Editing a minibinder against an ADP ribosyltransferase domain

The target is an ADP ribosyltransferase domain-containing protein from Actinopolyspora mortivallis.

Target sequence: MALRRYVGEDASTINDTLRNGDAFDREYMSREVEHLRNALDNMPTPENPVVYRDLHVAPENLSKLLDRYVPGETVTEPGFTSASKDLPPEMFGDQPGFERVRMIIDEPKNAVDLEKLNPDEREVLWKNDHRFAVDEVTRDSDGNLKIRLTDVGQKGE

Starting binder: MDELEVLRALVSYRAEKEYDRLLRLRRRNPNAPSKRRIEMNIADIPVTVELDLDHGRITITFD

The two are predicted to dock like this:
Amino acid sequence: MALRRYVGEDASTINDTLRNGDAFDREYMSREVEHLRNALDNMPTPENPVVYRDLHVAPENLSKLLDRYVPGETVTEPGFTSASKDLPPEMFGDQPGFERVRMIIDEPKNAVDLEKLNPDEREVLWKNDHRFAVDEVTRDSDGNLKIRLTDVGQKGE
Amino acid sequence: MDELEVLRALVSYRAEKEYDRLLRLRRRNPNAPSKRRIEMNIADIPVTVELDLDHGRITITFD
């Protein structure tokens, strides 16, 4: 089986569709979404008490992020959310002009552990439409934004 | 649900992530490889992923 990928930059096709696509695009991708959701049902739960999701956010998008991630509220992520069991230090500071955001996600009880598929990746993954409680939004002494989240459950659960 | 399609969706997700990672690496280091071959074993099925940034191509082969 061969698959052609468009030469787009950084998001997986499925996540770009879920986050940015219109109703036609999402309907077109709906079977792929269902297949990926089903694949995750067969994966083990991570044992880690905390996992990390690091983002580089363009300054023009930071206010939109902070409007969604409000302490005491719950955020629904339309895409499949990826996080790392390890702090990824090498990528954290090397994009000039971008804001660094670290999401610290406690109790990843609904994620699946993908490490056994590729031991080079210590990745956990949530199904799309997962809900996270926003516990805290702070900045450290270096100005990095930190968002503490707790795994809640799927949308509609 | 066709089990092969479920497997393909998972492998495609992983392959696209790796392609994107390699693309970002090459932007920072022009000497980084433009091609990569990844071998996986998922539910006892050998899977090969071949990435080719020069042609914008991801090839997934199930044995």
């Amino acid at each position: 089986m061969a698959l052609r990928r468009y030469v787009g930059e950084d998001a997986s096709t499925i996540n770009d569709t879920l986050r940015n696509g219109d109703a036609f695009d999402r309907e077109y991708m709906s079977r792929e979404v269902e297949h990926l959701r089903n694949a995750l049902d067969n994966m083990p739960t991570p044992e880690n008490p905390v996992v990390y999701r690091d983002l580089h956010v363009a300054p023009e998008n930071l206010s939109k992020l902070l409007d969604r991630y409000v302490p005491g509220e719950t955020v629904t992520e339309p895409g499949f959310t990826s996080a790392s069991k390890d702090l990824p230090p090498e990528m954290f500071g090397d994009q000039p002009g971008f804001e660094r955001v670290r999401m610290i996600i406690d109790e990843p009880k609904n994620a699946v552990d993908l490490e056994k598929l590729n031991p080079d990746e210590r990745e956990v993954l949530w199904k799309n439409d997962h809900r996270f409680a926003v516990d805290e939004v702070t900045r450290d002494s270096d100005g990095n934004l930190k968002i503490r989240l707790t795994d809640v459950g799927q949308k509609g659960e | 649900m066709d089990e092969l399609e479920v497997l393909r969706a998972l492998v495609s997700y992983r392959a696209e992530k790796e392609y994107d990672r390699l693309l970002r690496l090459r932007r920072r280091n022009p000497n980084a490889p433009s091609k990569r071959r990844i071998e996986m074993n998922i539910a006892d099925i050998p899977v090969t992923v071949e990435l080719d940034l020069d042609h914008g191509r991801i090839t997934i082969t199930f044995d």

Every statement about binding is a prediction drawn from a modelled interface, with structures and outcomes alike computed rather than measured.

Round 1 makes the edit R57E in the binder's third strand, and predicted binding stays about the same. The arginine has no lasting contact with the target, and the glutamate only grazes target R4, R5 and Y6, although the binder settles into a shifted pose. The starting design remains the running best.

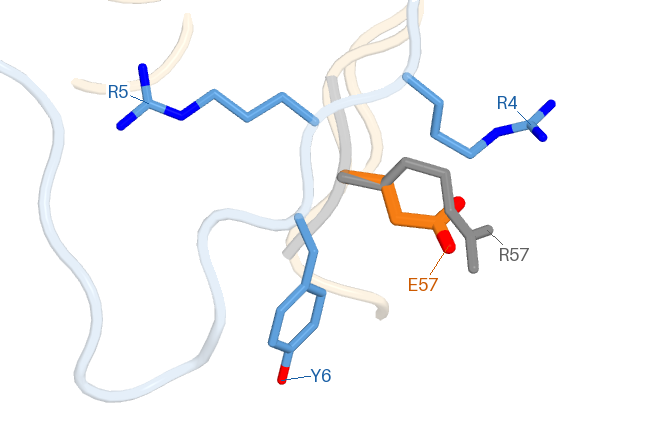
R57E near target R4, R5 and Y6, with the old binder laid onto the new pose, the old side chain in gray, the new one in orange and target residues in blue. The close-ups each come from a single predicted structure, whose polar contacts are dashed; the text counts only contacts that most of the models share.

Round 2 combines E16D, M40L and R57E, and the design is predicted to bind more tightly. In the binder's first helix, E16 hydrogen bonds to target T13. The shorter D16 forms a salt bridge with target R5, packs against T13 and I14, and hydrogen bonds to the I14 backbone. The pose shifts, and binder E57 rests on target Y6, while position 40 stays out of contact. The aspartate is a plausible source of the gain, but it is not tested alone. All three edits enter the running best.

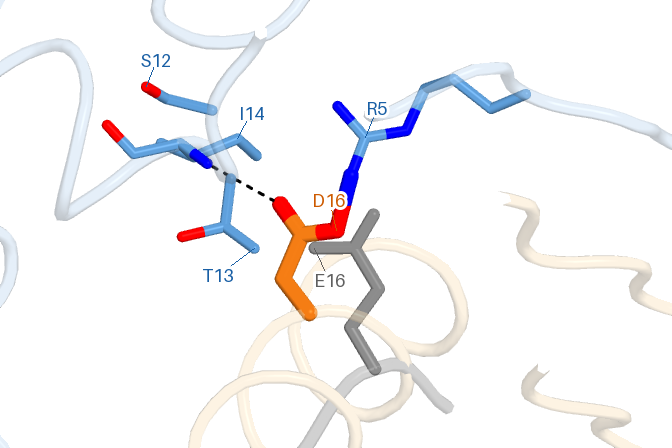
E16D with target R5, S12, T13 and I14.

Round 3 tries R14K in the first helix, and the modelled interaction gets weaker. The arginine packs against target E121 and pairs with its charge. Lysine forms salt bridges with both E121 and E123, but binder Y13 loses its hydrogen bond to E123. Keeping the positive charge is apparently not enough, perhaps because lysine disturbs the arrangement around these acids. R14 stays.

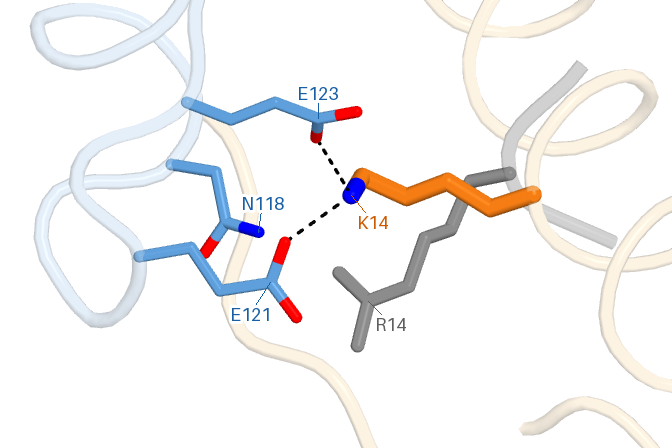
R14K with target N118, E121 and E123.

Round 4 brings L10A, R14E, A43I and I58M, for a predicted loss. In the first helix, alanine gives up the leucine's packing on target M43, and E14 puts a negative charge beside target E121 and E123. The binder's loop residue 43 loses a backbone hydrogen bond to target L117, while binder M58 keeps its own to target R5. Lost packing and charge repulsion could both contribute, and the set is dropped.

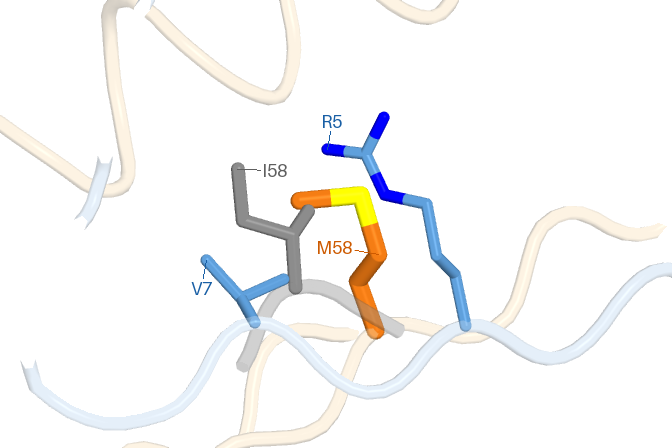
I58M with target R5 and V7.

With R8T in round 5, predicted binding hardly moves. The arginine, in the first helix, packs on target L3, forms a salt bridge with E32 and hydrogen bonds to H35, whereas threonine just brushes L3. These contacts seem to add little on balance, possibly because water competes well for such polar groups. The running best keeps R8.

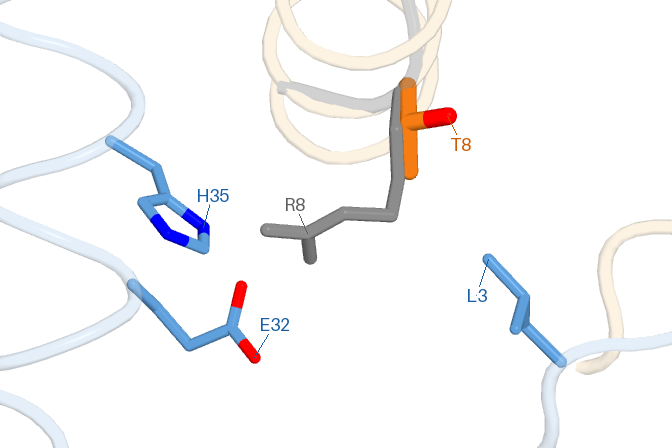
R8T with target L3, E32 and H35.

Round 6 tests A43F in a binder loop, and the modelled interaction gets stronger. The alanine's backbone hydrogen bond to target L117 gives way to packing of the phenylalanine ring on target M43. Binder L10 also gains contact with target L117, and binder Y13 with L114 and E123. The gain belongs to this single edit, probably through fuller burial of the target's nonpolar surface. F43 is carried forward.

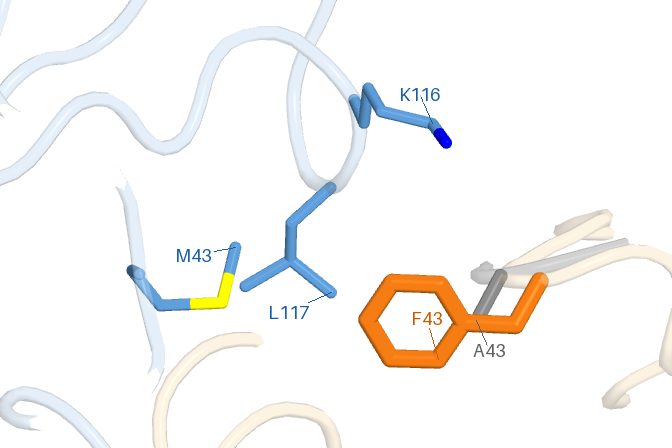
A43F with target M43, K116 and L117.

Round 7 makes L10F, Y13M, I42V and G56L, and the predicted loss is large. No reliable pose emerges, so only the old contacts can be read. Binder L10, Y13 and I42 together cover a hydrophobic patch that includes target L36, M43, L117 and L125, and binder G56 makes backbone hydrogen bonds to target V7 and G8. Reshaping so much at once may spoil the fit. The running best is unchanged.

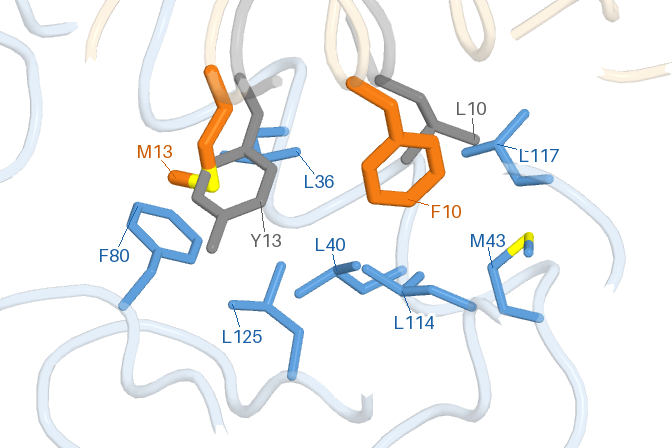
L10F and Y13M with target L36, L40, M43, F80, L114, L117 and L125.

In round 8, the design with V6E, R8D, R28K and E57P is predicted to bind far more weakly. Binder E6 still lies on target A39, as valine does, but brings a charge there. Binder D8 replaces the salt bridge to target E32 with like charges close together, and binder K28 lacks the arginine's packing on target F98. Proline at binder position 57 also suits a strand poorly. Since threonine is tolerated at position 8, any harm there more likely comes from repulsion than from the missing bridge. None is kept.

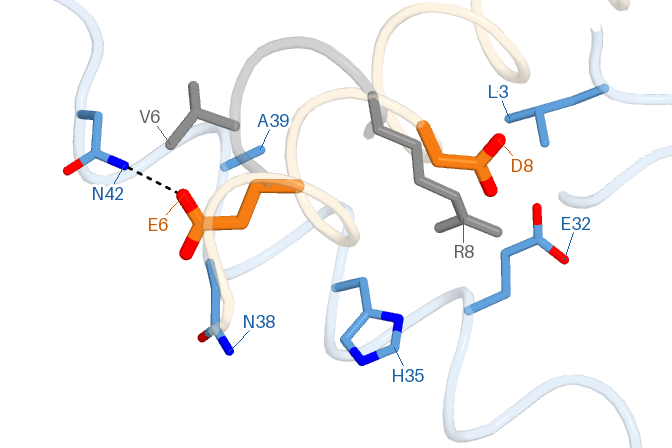
V6E and R8D with target L3, E32, H35, N38, A39 and N42.

Round 9 applies F43R, E57R and I58V, and the modelled interaction weakens. Binder R43 finds no stable partner where phenylalanine packs on target M43. Binder R57 sits near the like charge of target R4, and V58 keeps the backbone bond to target R5 but no longer packs on V7. Each is a possible cost, and the running best stands.

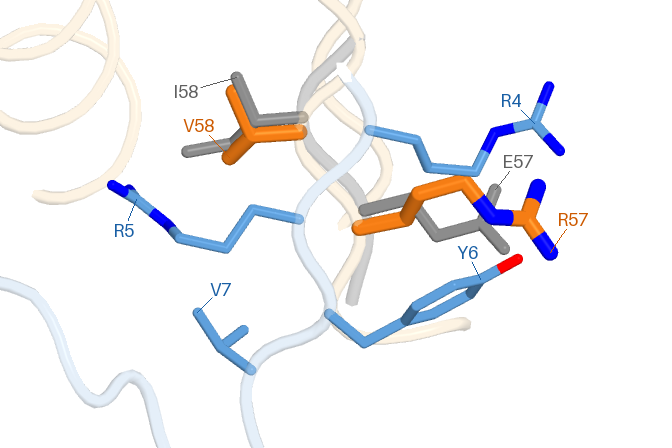
I58V and E57R with target R4, R5, Y6 and V7.

Round 10 introduces V6F, D16T and F62Y, giving a large predicted loss. The binder cannot be placed with confidence, which leaves the cause open. Phenylalanine may be too bulky where valine meets target A39 and N42, threonine cannot replace the aspartate's salt bridge to target R5, and tyrosine adds a hydroxyl to a ring that packs on target L3. The edits are discarded.

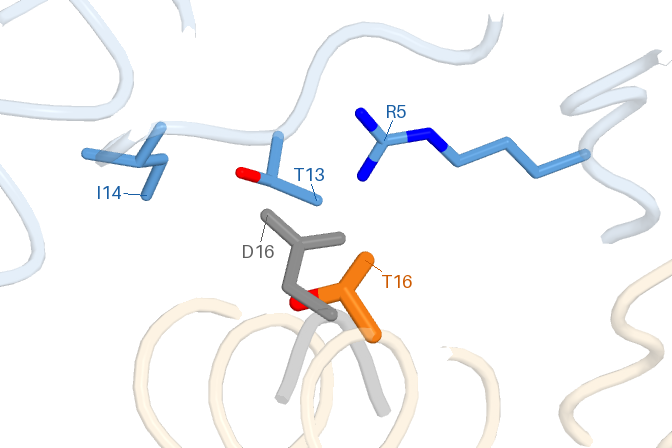
D16T with target R5, T13 and I14.

After L10M, R21M and L40F in round 11, the modelled interaction is much weaker. Binder M10 reaches target L36, L40 and L114 as well as M43 and L117, but leaves A39, and binder Y13 loses its packing on L114 and E123. Binder positions 21 and 40 have no persistent target contact before or after. Methionine may crowd the tyrosine, though the contacts do not explain so large a loss. This set is also left behind.

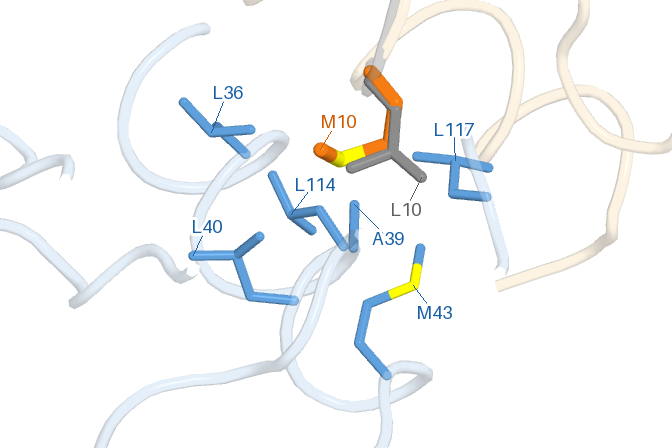
L10M with target L36, A39, L40, M43, L114 and L117.

Round 12 combines R8Y, G56Q and T59Y, with essentially no predicted change. Binder Y8 keeps the packing on target L3 without the arginine's polar contacts. In the third strand, Q56 retains the backbone bond to target V7 but not to G8, and Y59 adds packing on target A2 and R4. These positions appear tolerant, unless gains and losses cancel. The running best stays as it is.

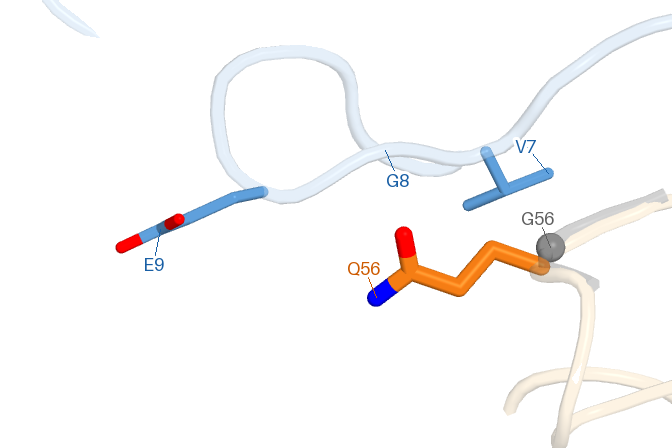
G56Q with target V7, G8 and E9.

Round 13 makes V6Q, R24E, E39N and G56D, and the result is a predicted gain. Binder Q6 still packs on target A39 and now hydrogen bonds to its backbone, something a valine side chain cannot do. Binder D56 keeps the backbone bond to target V7 and packs on V7 and G8. Binder E24 comes only lightly against target H56 and F98, and binder position 39 stays out of contact. The new contacts at 6 and 56 may matter most, but no edit is isolated. All four join the running best.

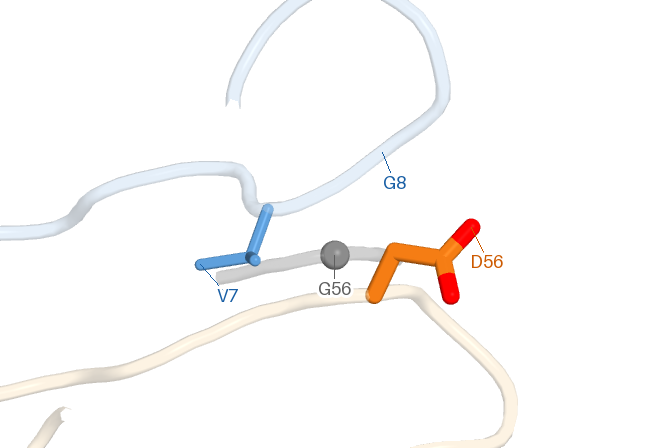
G56D with target V7 and G8.

Round 14 tries S12K in the first helix, and the modelled interaction is about as strong as before. Serine makes no regular contact, while lysine reaches target I14 and E32. Binder D16 meanwhile loses its packing on I14, so one contact may simply replace another. S12 is retained.

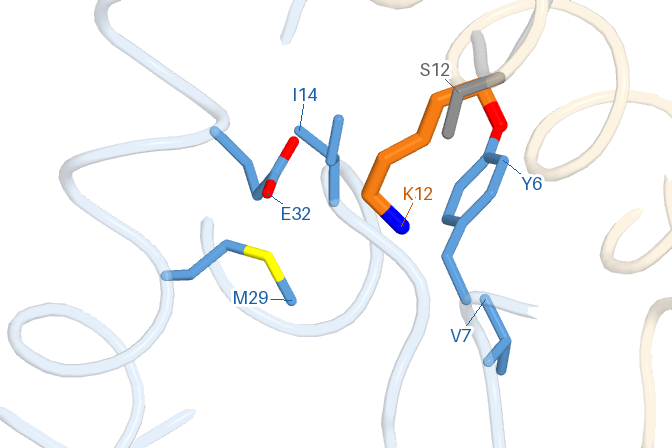
S12K with target Y6, V7, I14, M29 and E32.

With L10K, Y13D and F62L in round 15, the design is predicted to bind much more weakly. No dependable pose is found. The first two edits put charges where the old side chains pack on target L36, A39, M43, L117 and L125, and burying charge on such a surface is usually costly. The third removes a ring that rests on target M1 and L3. None is adopted.

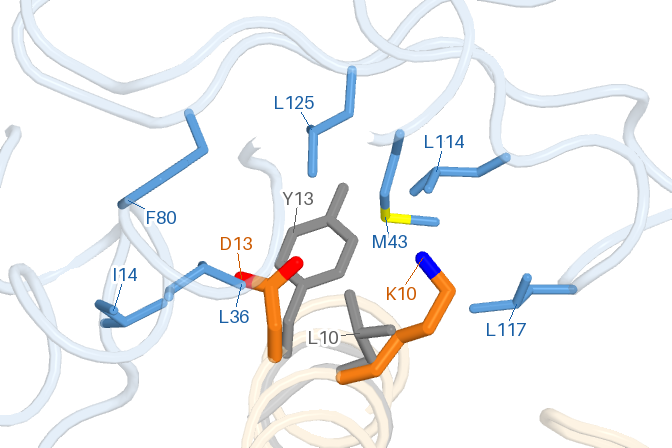
L10K and Y13D, with the variant laid onto the earlier design's pose, beside target I14, L36, M43, F80, L114, L117 and L125.

Round 16 changes the binder's first residue with M1Q, and predicted binding weakens. Methionine lies on the target helix at H35, N38 and A39, whereas glutamine holds no lasting contact. Binder L10 also loses its packing on target M43. A nonpolar side chain seems to help hold this end of the binder down, and M1 stays.

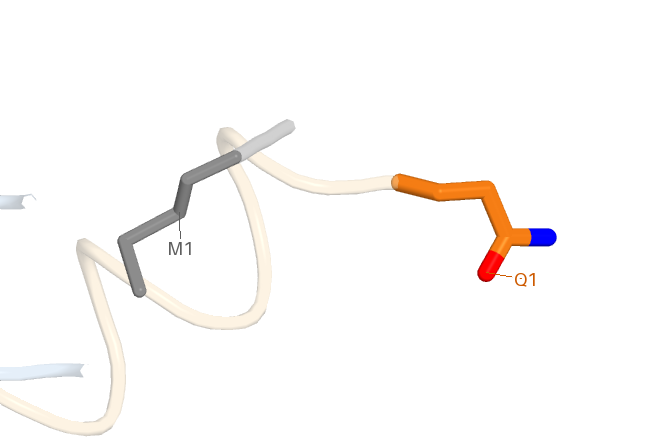
M1Q, with the old binder laid onto the new pose and no target residue close enough to be drawn.

Round 17 brings A9I, K17V, L25Y and I58M, and the modelled interaction gets far weaker. Binder K17, in the first helix, hydrogen bonds to target S82 and forms salt bridges with E121 and E123. Valine does none of this, and binder Y13 also loses its bond to E123. Binder I9 adds packing on target H35, L36 and A39, M58 keeps the strand pairing, and position 25 stays out of contact. Losing the lysine is a likely cause, though it is not tested separately. The running best holds.

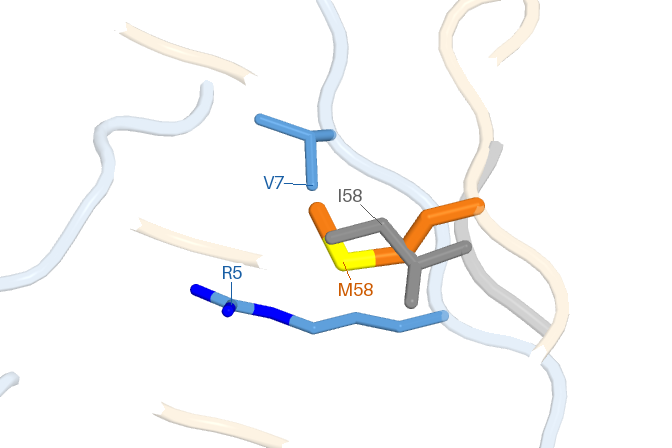
I58M with target R5 and V7.

Round 18 tests L10I, and the predicted loss is large. Leucine packs on target A39, M43 and L117, but isoleucine keeps only A39. The two have the same size and similar hydrophobicity, so shape is the likely reason: isoleucine branches next to the backbone, which suits a helix less well and seems to leave it short of the patch. L10 is kept.

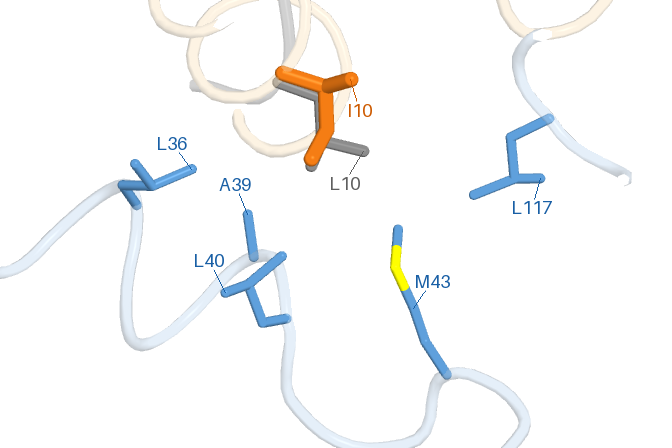
L10I with target L36, A39, L40, M43 and L117.

The best design overall is the one from round 13. It carries V6Q, E16D, R24E, E39N, M40L, A43F, G56D and R57E, and it is predicted to bind far more tightly than the start, with a confidently modelled interface.

Final binder: MDELEQLRALVSYRADKEYDRLLELRRRNPNAPSKRRINLNIFDIPVTVELDLDHDEITITFD

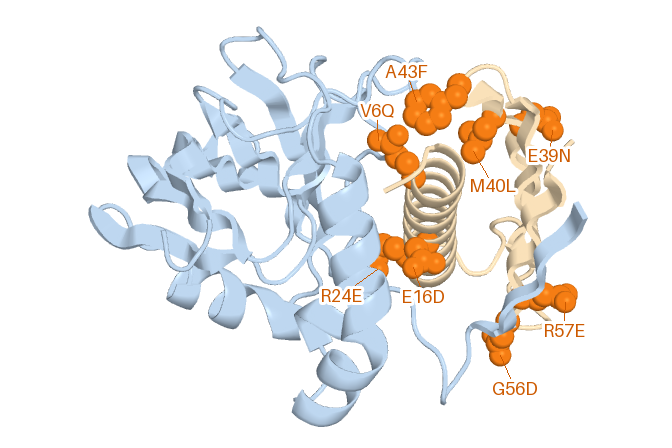
The whole final complex, with the target in pale blue, the binder in pale orange and the side chains that differ from the start as orange spheres.

Against this target, the predictions favor a binder helix that fits closely over the hydrophobic patch around target L36, A39, M43, L117 and L125. The binder does best with leucine at 10, tyrosine at 13 and methionine at 1, with I42 resting on target L117. Phenylalanine is favored over alanine at binder position 43, although its packing on target M43 is not a steady feature of the final model.

Beside the patch, the predictions favor binder R14 and K17 near the acidic target residues E121 and E123. The best design also has a short acid at 16 to meet target R5, and a glutamine at 6 to bond with the backbone of target A39. Binder residues 56, 58, 60 and 62 pair through their backbones with the target strand from M1 to V7, with I58 and F62 adding nonpolar packing. Support for these choices, apart from R14, comes from grouped edits and modelled contacts.

The predictions argue against changing the shape of binder L10, putting charges on the hydrophobic patch, removing the charge at 17, placing proline in the pairing strand, or setting like charges against target R4, E32, E121 and E123. Binder positions 8 and 12 allow more freedom, though an acid at 8 is best avoided.